Mutating a nanobody against a DUF5659 protein

The target is a DUF5659 domain-containing protein from Arcobacteraceae, possibly a single domain of it. Its site consists mainly of strands, with adjoining helix and loop residues, and mixes hydrophobic and charged side chains. The binder is a 123-residue nanobody, numbered sequentially rather than by an antibody scheme.

Target sequence: MNNKTTHLINILTQLLDGKKLSSIDIRASNSNQYFCTIKNNGIELIEVIKPNLTNRGYHLERRLNLSDDNLKKAKQYLDKLKGIV

Starting binder: QVQLQESGGGLVQAGGSLRLSCTASGRTSGIKAMGWFRQAPGKEREFVATVSWKTGFADYADSVKGRFTISRDNAKNTVYLQMNSLKPEDTAVYYCAAVARLSPDSYDEEMYWGQGTQVTVSS

Folding the sequences together gives this model.
Amino acid sequence: MNNKTTHLINILTQLLDGKKLSSIDIRASNSNQYFCTIKNNGIELIEVIKPNLTNRGYHLERRLNLSDDNLKKAKQYLDKLKGIV
Amino acid sequence: QVQLQESGGGLVQAGGSLRLSCTASGRTSGIKAMGWFRQAPGKEREFVATVSWKTGFADYADSVKGRFTISRDNAKNTVYLQMNSLKPEDTAVYYCAAVARLSPDSYDEEMYWGQGTQVTVSS
Repeated sequence: MNNKTTHLINILTQLLDGKKLSSIDIRASNSNQYFCTIKNNGIELIEVIKPNLTNRGYHLERRLNLSDDNLKKAKQYLDKLKGIV
Repeated sequence: QVQLQESGGGLVQAGGSLRLSCTASGRTSGIKAMGWFRQAPGKEREFVATVSWKTGFADYADSVKGRFTISRDNAKNTVYLQMNSLKPEDTAVYYCAAVARLSPDSYDEEMYWGQGTQVTVSS
């Protein structure tokens, strides 16, 4: 399992657990690519502007759209990444 | 790469309403979210409201919840801020903001700002 797939599994698991994530939280130079990959697989993310915790600067915060169809798509993609089907 | 132009500011009495508009131009296809910030004299710029570009989900600062409503019109590349029940404390320069993908070949995001529009609420 390559490094990109491991990051995608970790991010998707946290999103399905109801977490709100940003590139600052992940601290990876490529973290935006993982959010982009998730969206390109048909999974809808709610993306909004938030101030940084220090009130210095701003970032995009992401969370999963909680519709039943979107949750199903997200779970199916996670299973695919894990090799479950 | 994104240019933002605000309009709709002005002078209004306490209890009144104003509607701000902000139109994006340039490379608008990469916009992920838009929002409004404000800066009163002698204060730091503060968050007011944001809207997710694809989903339309809106979020607000506590100080404006129930009084302000943000919305967007993707076809016009425009975000709106409906401000009701205005108070003198809402007096500020209001700035439109957008977060957009820097280019089709990059995952980097950049924040773009308008020039601001003055809102003055008289008592």

All structures and binding outcomes here are computed, not measured. Each trial mutates the baseline, meaning the best binder so far, and is compared with it.

Problem: Could Thr55 to Ile and Phe57 to Tyr in CDR2, with Glu109 to Ile in CDR3, cost the binder some grip?

Solution: Yes, the predicted grip loosens. Tyr57 adds a hydrogen bond to target Arg63, but Ile55 loses target Glu44, and Ile109 trades a salt bridge with target Arg62 for packing on Leu60. No mutation can be blamed individually.

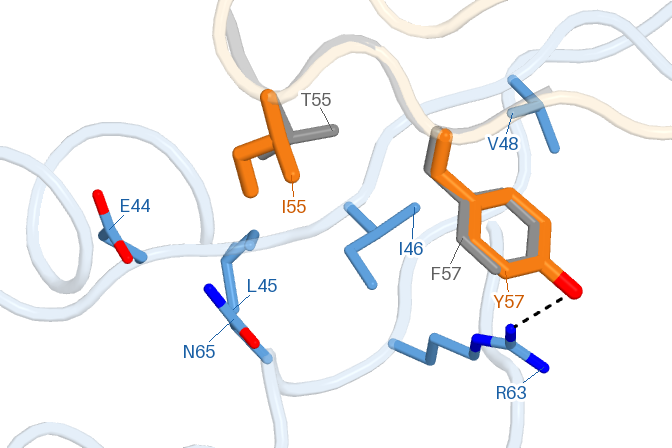
Thr55 to Ile and Phe57 to Tyr near target Glu44, Ile46 and Arg63, with old side chains gray, new ones orange and target residues blue. These views use one predicted model apiece and draw its polar contacts as dashes; the text goes by what most predictions agree on, which may be fewer bonds.

Problem: Would Tyr107 to Ala in CDR3 count as affinity-maturing?

Solution: No, predicted affinity stays flat. Alanine still touches target Asn32 and Gln33, losing Cys36 and a backbone hydrogen bond to Asn32. The ring appears dispensable, but the baseline stands.

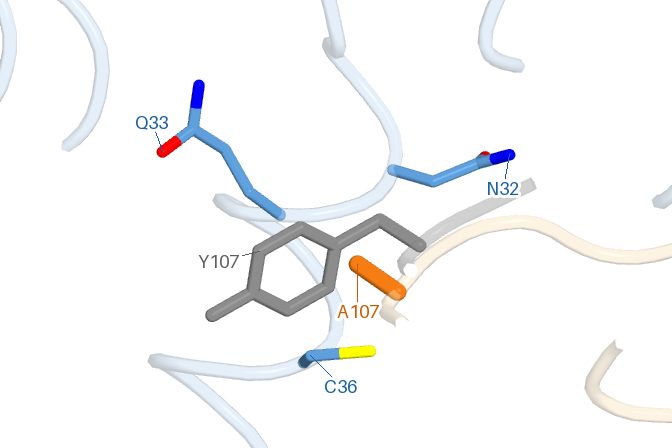
Tyr107 to Ala beside target Asn32, Gln33 and Cys36.

Problem: A colleague thinks Met34 to Phe in CDR1, with Glu109 to Asn, gives poorer binding. Is that true?

Solution: No, modelled binding is comparable, and neither is adopted. Either residue at 34 only grazes target Ile49. Asn109 gives up the salt bridge to target Arg62 but also ends the repulsion from Glu47, perhaps an even exchange.

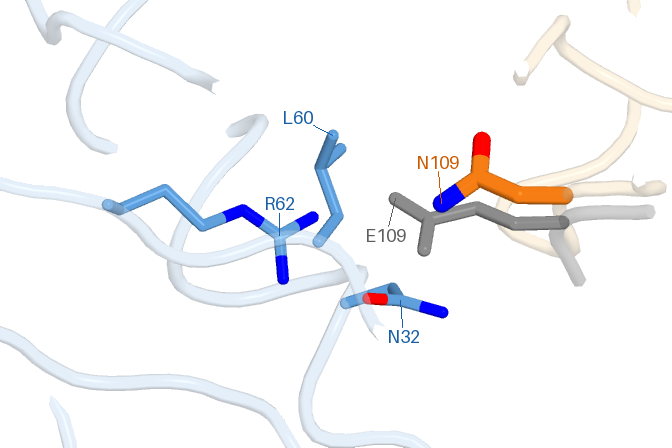
Glu109 to Asn near target Asn32, Leu60 and Arg62.

Problem: Phe57 to Trp: keep or toss?

Solution: Either, since predicted binding is unaffected. The larger ring retains target Ile46 and Arg63 and reaches Val48, without evident benefit. Phe57 stays.

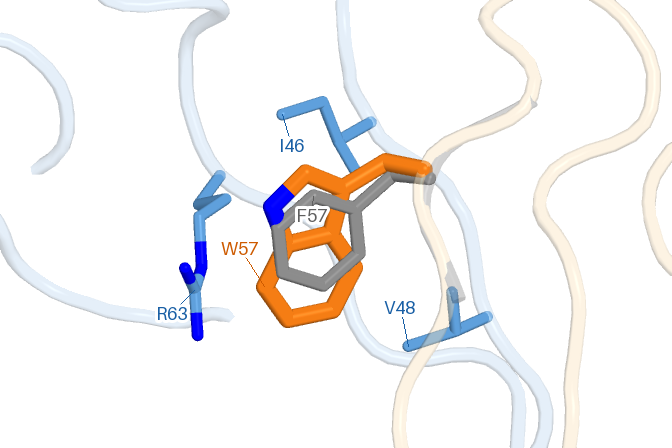
Phe57 to Trp against target Ile46, Val48 and Arg63.

Problem: Does Ala33 to Ser in CDR1 weaken binding?

Solution: No, it strengthens predicted binding and joins the baseline. Serine preserves the packing on target Val48 and Ile49 and adds a hydrogen bond to the Ile49 backbone. A small hydroxyl satisfying the strand's backbone probably explains the gain, even though binder Ser52 loses its bond to target Glu47.

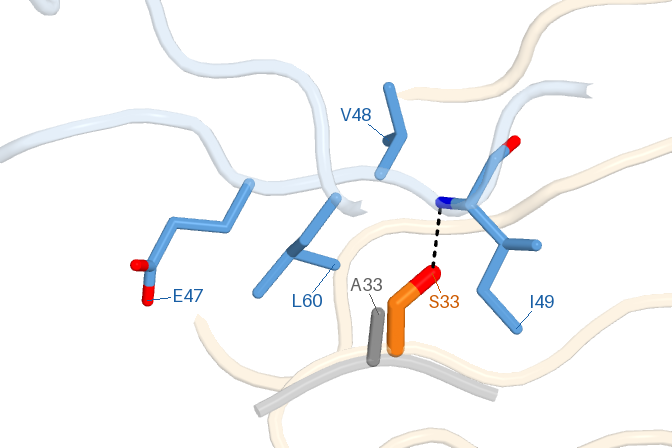
Ala33 to Ser beside target Val48 and Ile49.

Problem: With Val99 to Ile and Met111 to Ile in CDR3, does the binder hold more tightly or more loosely?

Solution: More tightly in the prediction, so both carry forward. Ile99 keeps target Ile49 and Leu60 and reaches His59, while Ile111 keeps Tyr58 but leaves Ile49. Binder Glu44 also gains a salt bridge with target Arg56. The pair may fit this largely hydrophobic patch better, though their contributions are not separated.

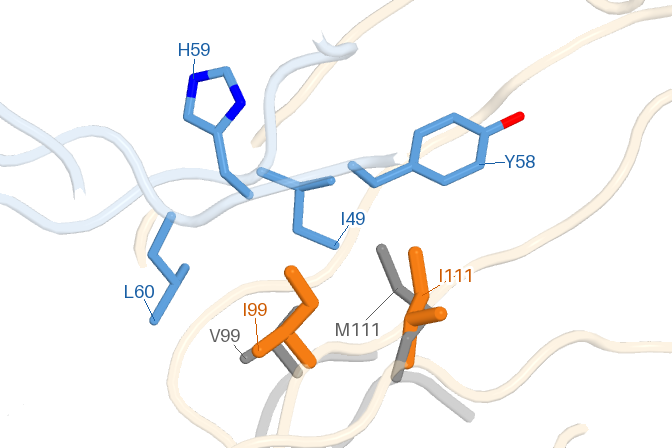
Val99 to Ile and Met111 to Ile against target Ile49, Tyr58, His59 and Leu60.

Problem: Could Tyr107 to Ala cost this baseline some grip?

Solution: No, the computed grip stays as before. Again the contact with target Cys36 and the backbone bond to Asn32 disappear at no apparent cost. Tyr107 remains.

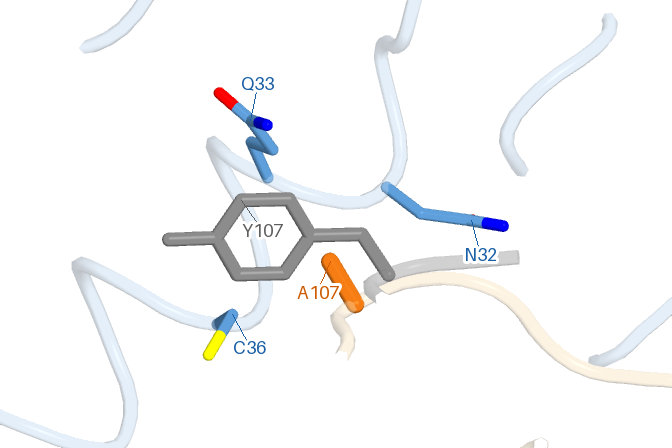
Tyr107 to Ala near target Asn32, Gln33 and Cys36.

Problem: Would Thr50 to His in CDR2 be considered affinity-maturing?

Solution: No, it severely erodes predicted affinity and is dropped. Threonine lies against target Val48 and hydrogen-bonds to the Ile49 backbone. With histidine, no reliable binding arrangement emerges, plausibly because the ring cannot fit so close to the strand.

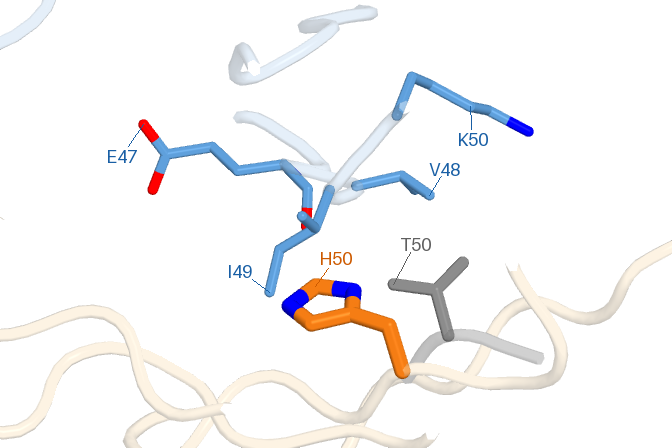
Thr50 to His beside target Val48, Ile49 and Lys50.

Problem: Is a colleague right that combining Lys32 to Leu in CDR1, Thr55 to Ile and Tyr107 to Ala gives poorer binding?

Solution: No, predicted binding is stronger, and all three enter the baseline. Leu32 still rests on target Leu60 but removes a positive charge near Lys39 and Arg62. Ile55 extends from target Glu44 to Ile46 and Asn65. Ala107 touches target Asn32, Gln33 and Cys36, and binder Glu109 now hydrogen-bonds to Asn32. Since Ala107 alone is neutral, relieved repulsion and added packing are the likelier causes.

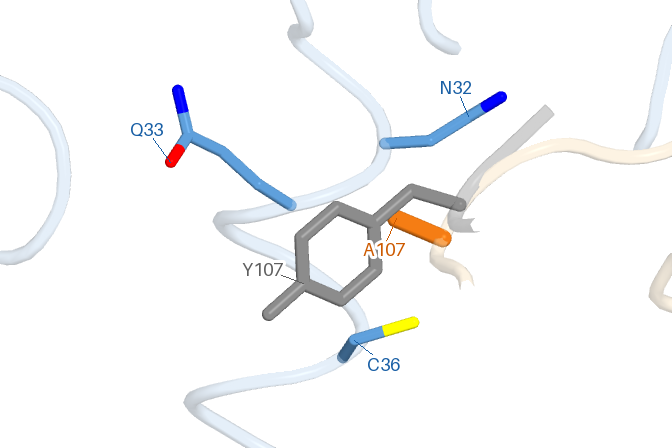
Tyr107 to Ala against target Asn32, Gln33 and Cys36.

Problem: Glu109 to Gln: keep or toss?

Solution: Either; modelled binding barely moves, so Glu109 stays. Glutamine replaces the salt bridge to target Arg62 with a hydrogen bond and touches Leu60, though its bond to Asn32 goes. The charge seems optional.

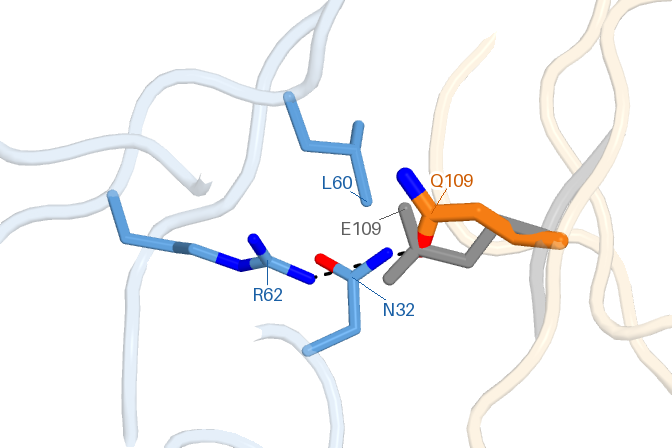
Glu109 to Gln among target Asn32, Leu60 and Arg62.

Problem: Does Ser33 to Leu, with Ser52 to Asn in CDR2, weaken binding?

Solution: Yes, predicted binding falls sharply, and both are discarded. Leu33 abandons target Val48 and Ile49, including the backbone bond, for Glu47 and Leu60, while binder Leu32 loses Leu60. Asn52 bonds to the target's Glu47 backbone, which serine only skims. Crowding at 33 is a plausible but unisolated cause.

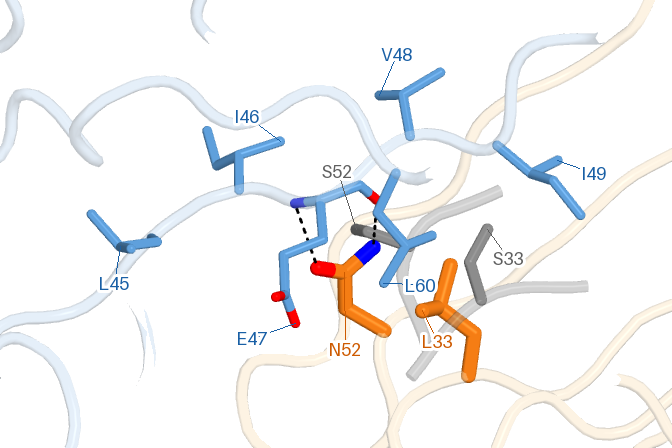
Ser33 to Leu and Ser52 to Asn along target Glu47, Val48, Ile49 and Leu60.

Problem: Do Leu32 to Lys, Ser33 to Ala and Ile99 to Val together make binding tighter or looser?

Solution: Looser, as computed, so the baseline holds. These reversions restore the repulsion from target Lys39 and Arg62, remove a bond to the Ile49 backbone and lose the His59 contact. This supports the three baseline residues as a group.

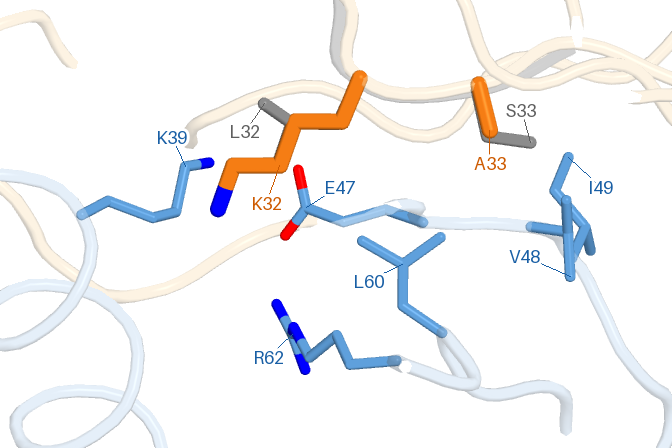
Leu32 to Lys and Ser33 to Ala near target Lys39, Ile49, Leu60 and Arg62.

Problem: Could Ser52 to Lys and Asp59 to Asn in CDR2, with Ile111 to Met, cost some grip?

Solution: Yes, the predicted grip loosens drastically, and none is kept. In the baseline, Ser52 skims target Ile46 to Val48, Asp59 pairs with Lys50 and Ile111 touches Tyr58. The variant has no dependable modelled placement. Met111 is tolerated in earlier designs, so suspicion falls on the long lysine or the lost negative charge.

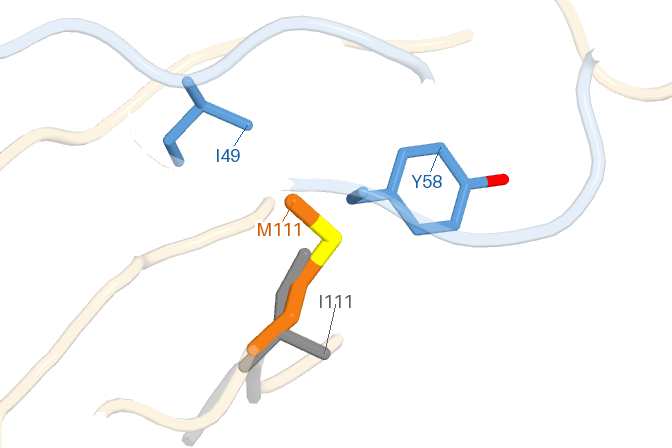
Ile111 to Met near target Ile49 and Tyr58, with the variant laid onto the earlier design's pose.

Problem: Would Leu32 to Tyr, Lys54 to Tyr in CDR2 and Phe57 to Tyr together mature affinity?

Solution: No, predicted affinity erodes greatly, and the set is dropped. Tyr32 keeps target Leu60, Tyr54 loses lysine's faint touch on target Glu44, and Tyr57 hydrogen-bonds to target Arg63. Binder Ile55 and Glu109 lose a contact and a bond respectively, but these shifts hardly explain so large a fall.

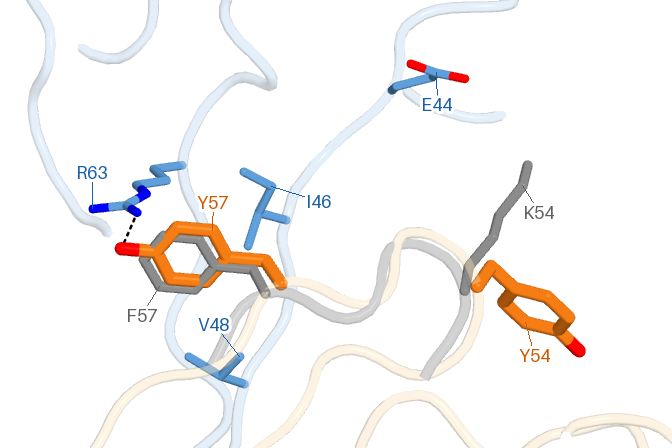
Phe57 to Tyr and Lys54 to Tyr near target Glu44, Ile46 and Arg63.

Problem: A colleague expects Ile55 to Val to bind more poorly. Is that so?

Solution: No, predicted binding is comparable. Valine keeps target Ile46 while losing Glu44 and Asn65, suggesting those outer contacts matter little. Ile55 stays.

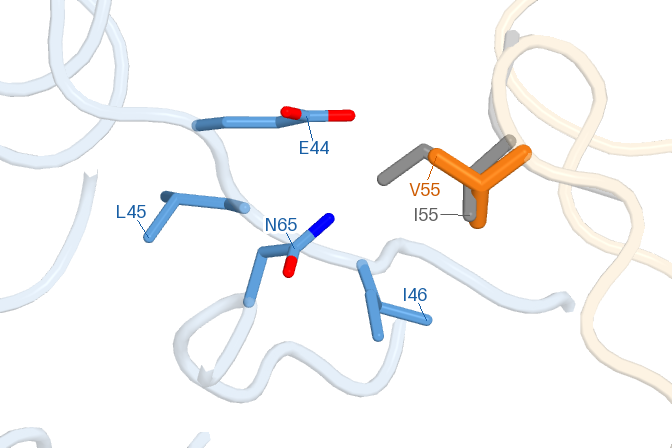
Ile55 to Val beside target Glu44, Ile46 and Asn65.

Problem: Ile55 to Arg with Glu109 to Thr: keep or toss?

Solution: Toss; modelled binding is much worse. Arg55 forms a salt bridge with target Glu44 but leaves Asn65, and binder Phe57 loses target Arg63. Thr109 gives up its bonds to target Asn32 and Arg62. Since Asn109 is tolerated without a salt bridge, that loss alone seems an insufficient explanation.

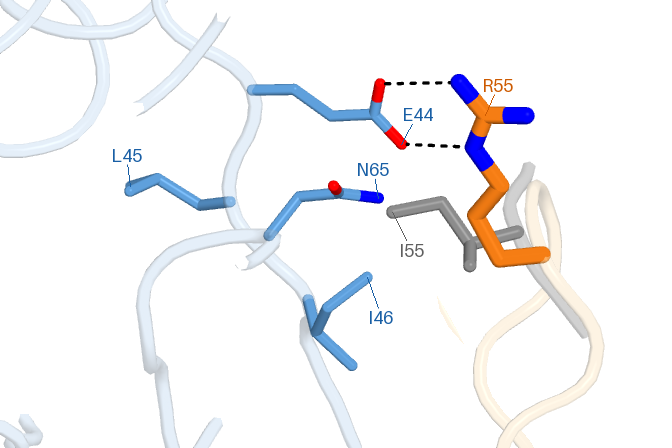
Ile55 to Arg beside target Glu44, Ile46 and Asn65.

Problem: Do Asp59 to Leu, Ile99 to Val and Arg101 to Ser in CDR3 weaken binding?

Solution: Yes, greatly in the prediction, and the baseline stands. Leu59 exchanges the salt bridge with target Lys50 for packing on Val48. Val99 loses target His59, and Ser101 loses arginine's slight touch on Cys36. Both trials removing Asp59 fare very badly, which implicates its charge without isolating it.

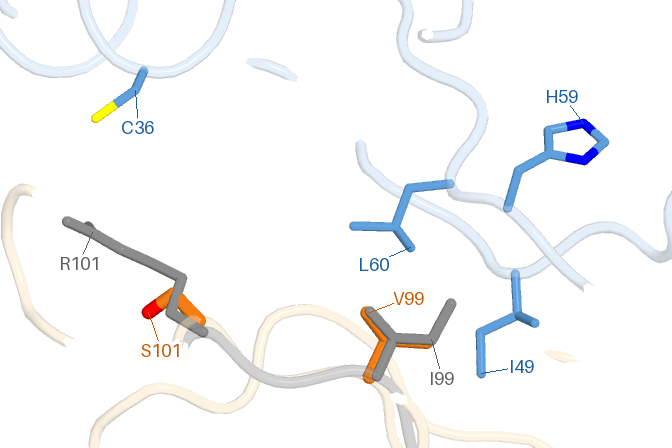
Ile99 to Val and Arg101 to Ser near target Cys36, Ile49, His59 and Leu60.

Problem: Does the Thr50 to Gln variant bind more tightly or more loosely?

Solution: Far more loosely, by prediction, so Thr50 stays. Glutamine touches target Val48 and Ile49, but the hydrogen bonds from binder positions 50 and 33 to the Ile49 backbone both vanish. As with histidine, a larger side chain seems to disrupt the close fit.

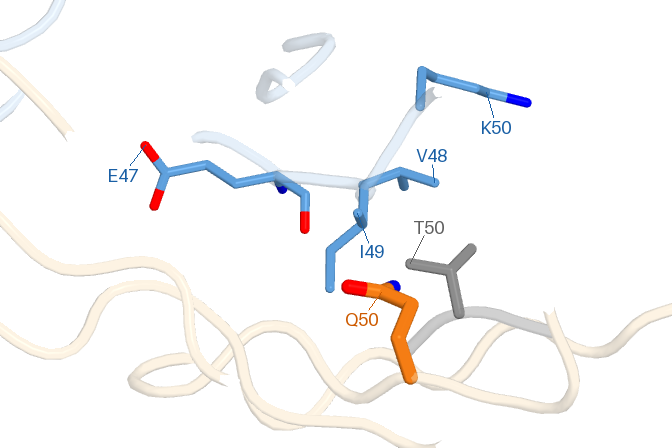
Thr50 to Gln beside target Val48, Ile49 and Lys50.

The best design is the baseline from the ninth trial, carrying Leu32, Ser33, Ile55, Ile99, Ala107 and Ile111. It is predicted to bind far better than the start, with a confidently modelled interface.

Final binder: QVQLQESGGGLVQAGGSLRLSCTASGRTSGILSMGWFRQAPGKEREFVATVSWKIGFADYADSVKGRFTISRDNAKNTVYLQMNSLKPEDTAVYYCAAIARLSPDSADEEIYWGQGTQVTVSS

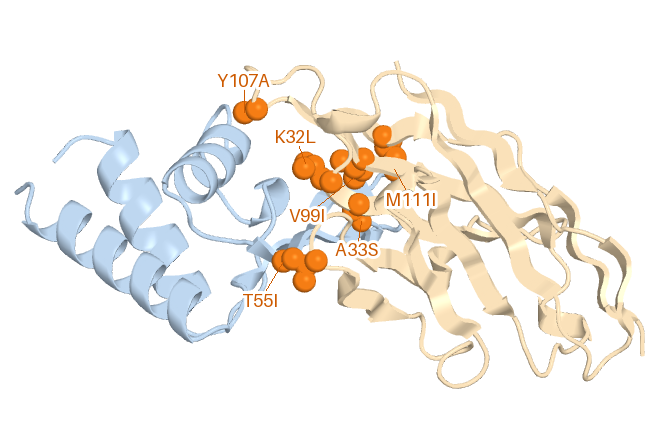
The final complex, with the target pale blue, the binder pale orange and side chains differing from the start as orange spheres.

Against this target, the predictions most clearly favor small hydroxyl side chains, binder Ser33 and Thr50, bonding to the target's Ile49 backbone. Around them they favor hydrophobic packing: binder Leu32 and Ile99 on target Leu60, Ile111 and Trp113 on Tyr58, Phe37 and Phe47 around Pro51, and Ile or Val at 55 and Phe or Trp at 57 on Ile46. Binder Asp59 seems worth keeping opposite target Lys50, while 107 needs no ring and 109 accepts Glu or Gln.

The predictions disfavor bulk at binder position 50 and, on evidence from combined mutations, bulk at 33 or 52, a positive charge at 32 and loss of the acid at 59. An added polar contact, as with Tyr57 or Arg55, is no assurance of better predicted binding.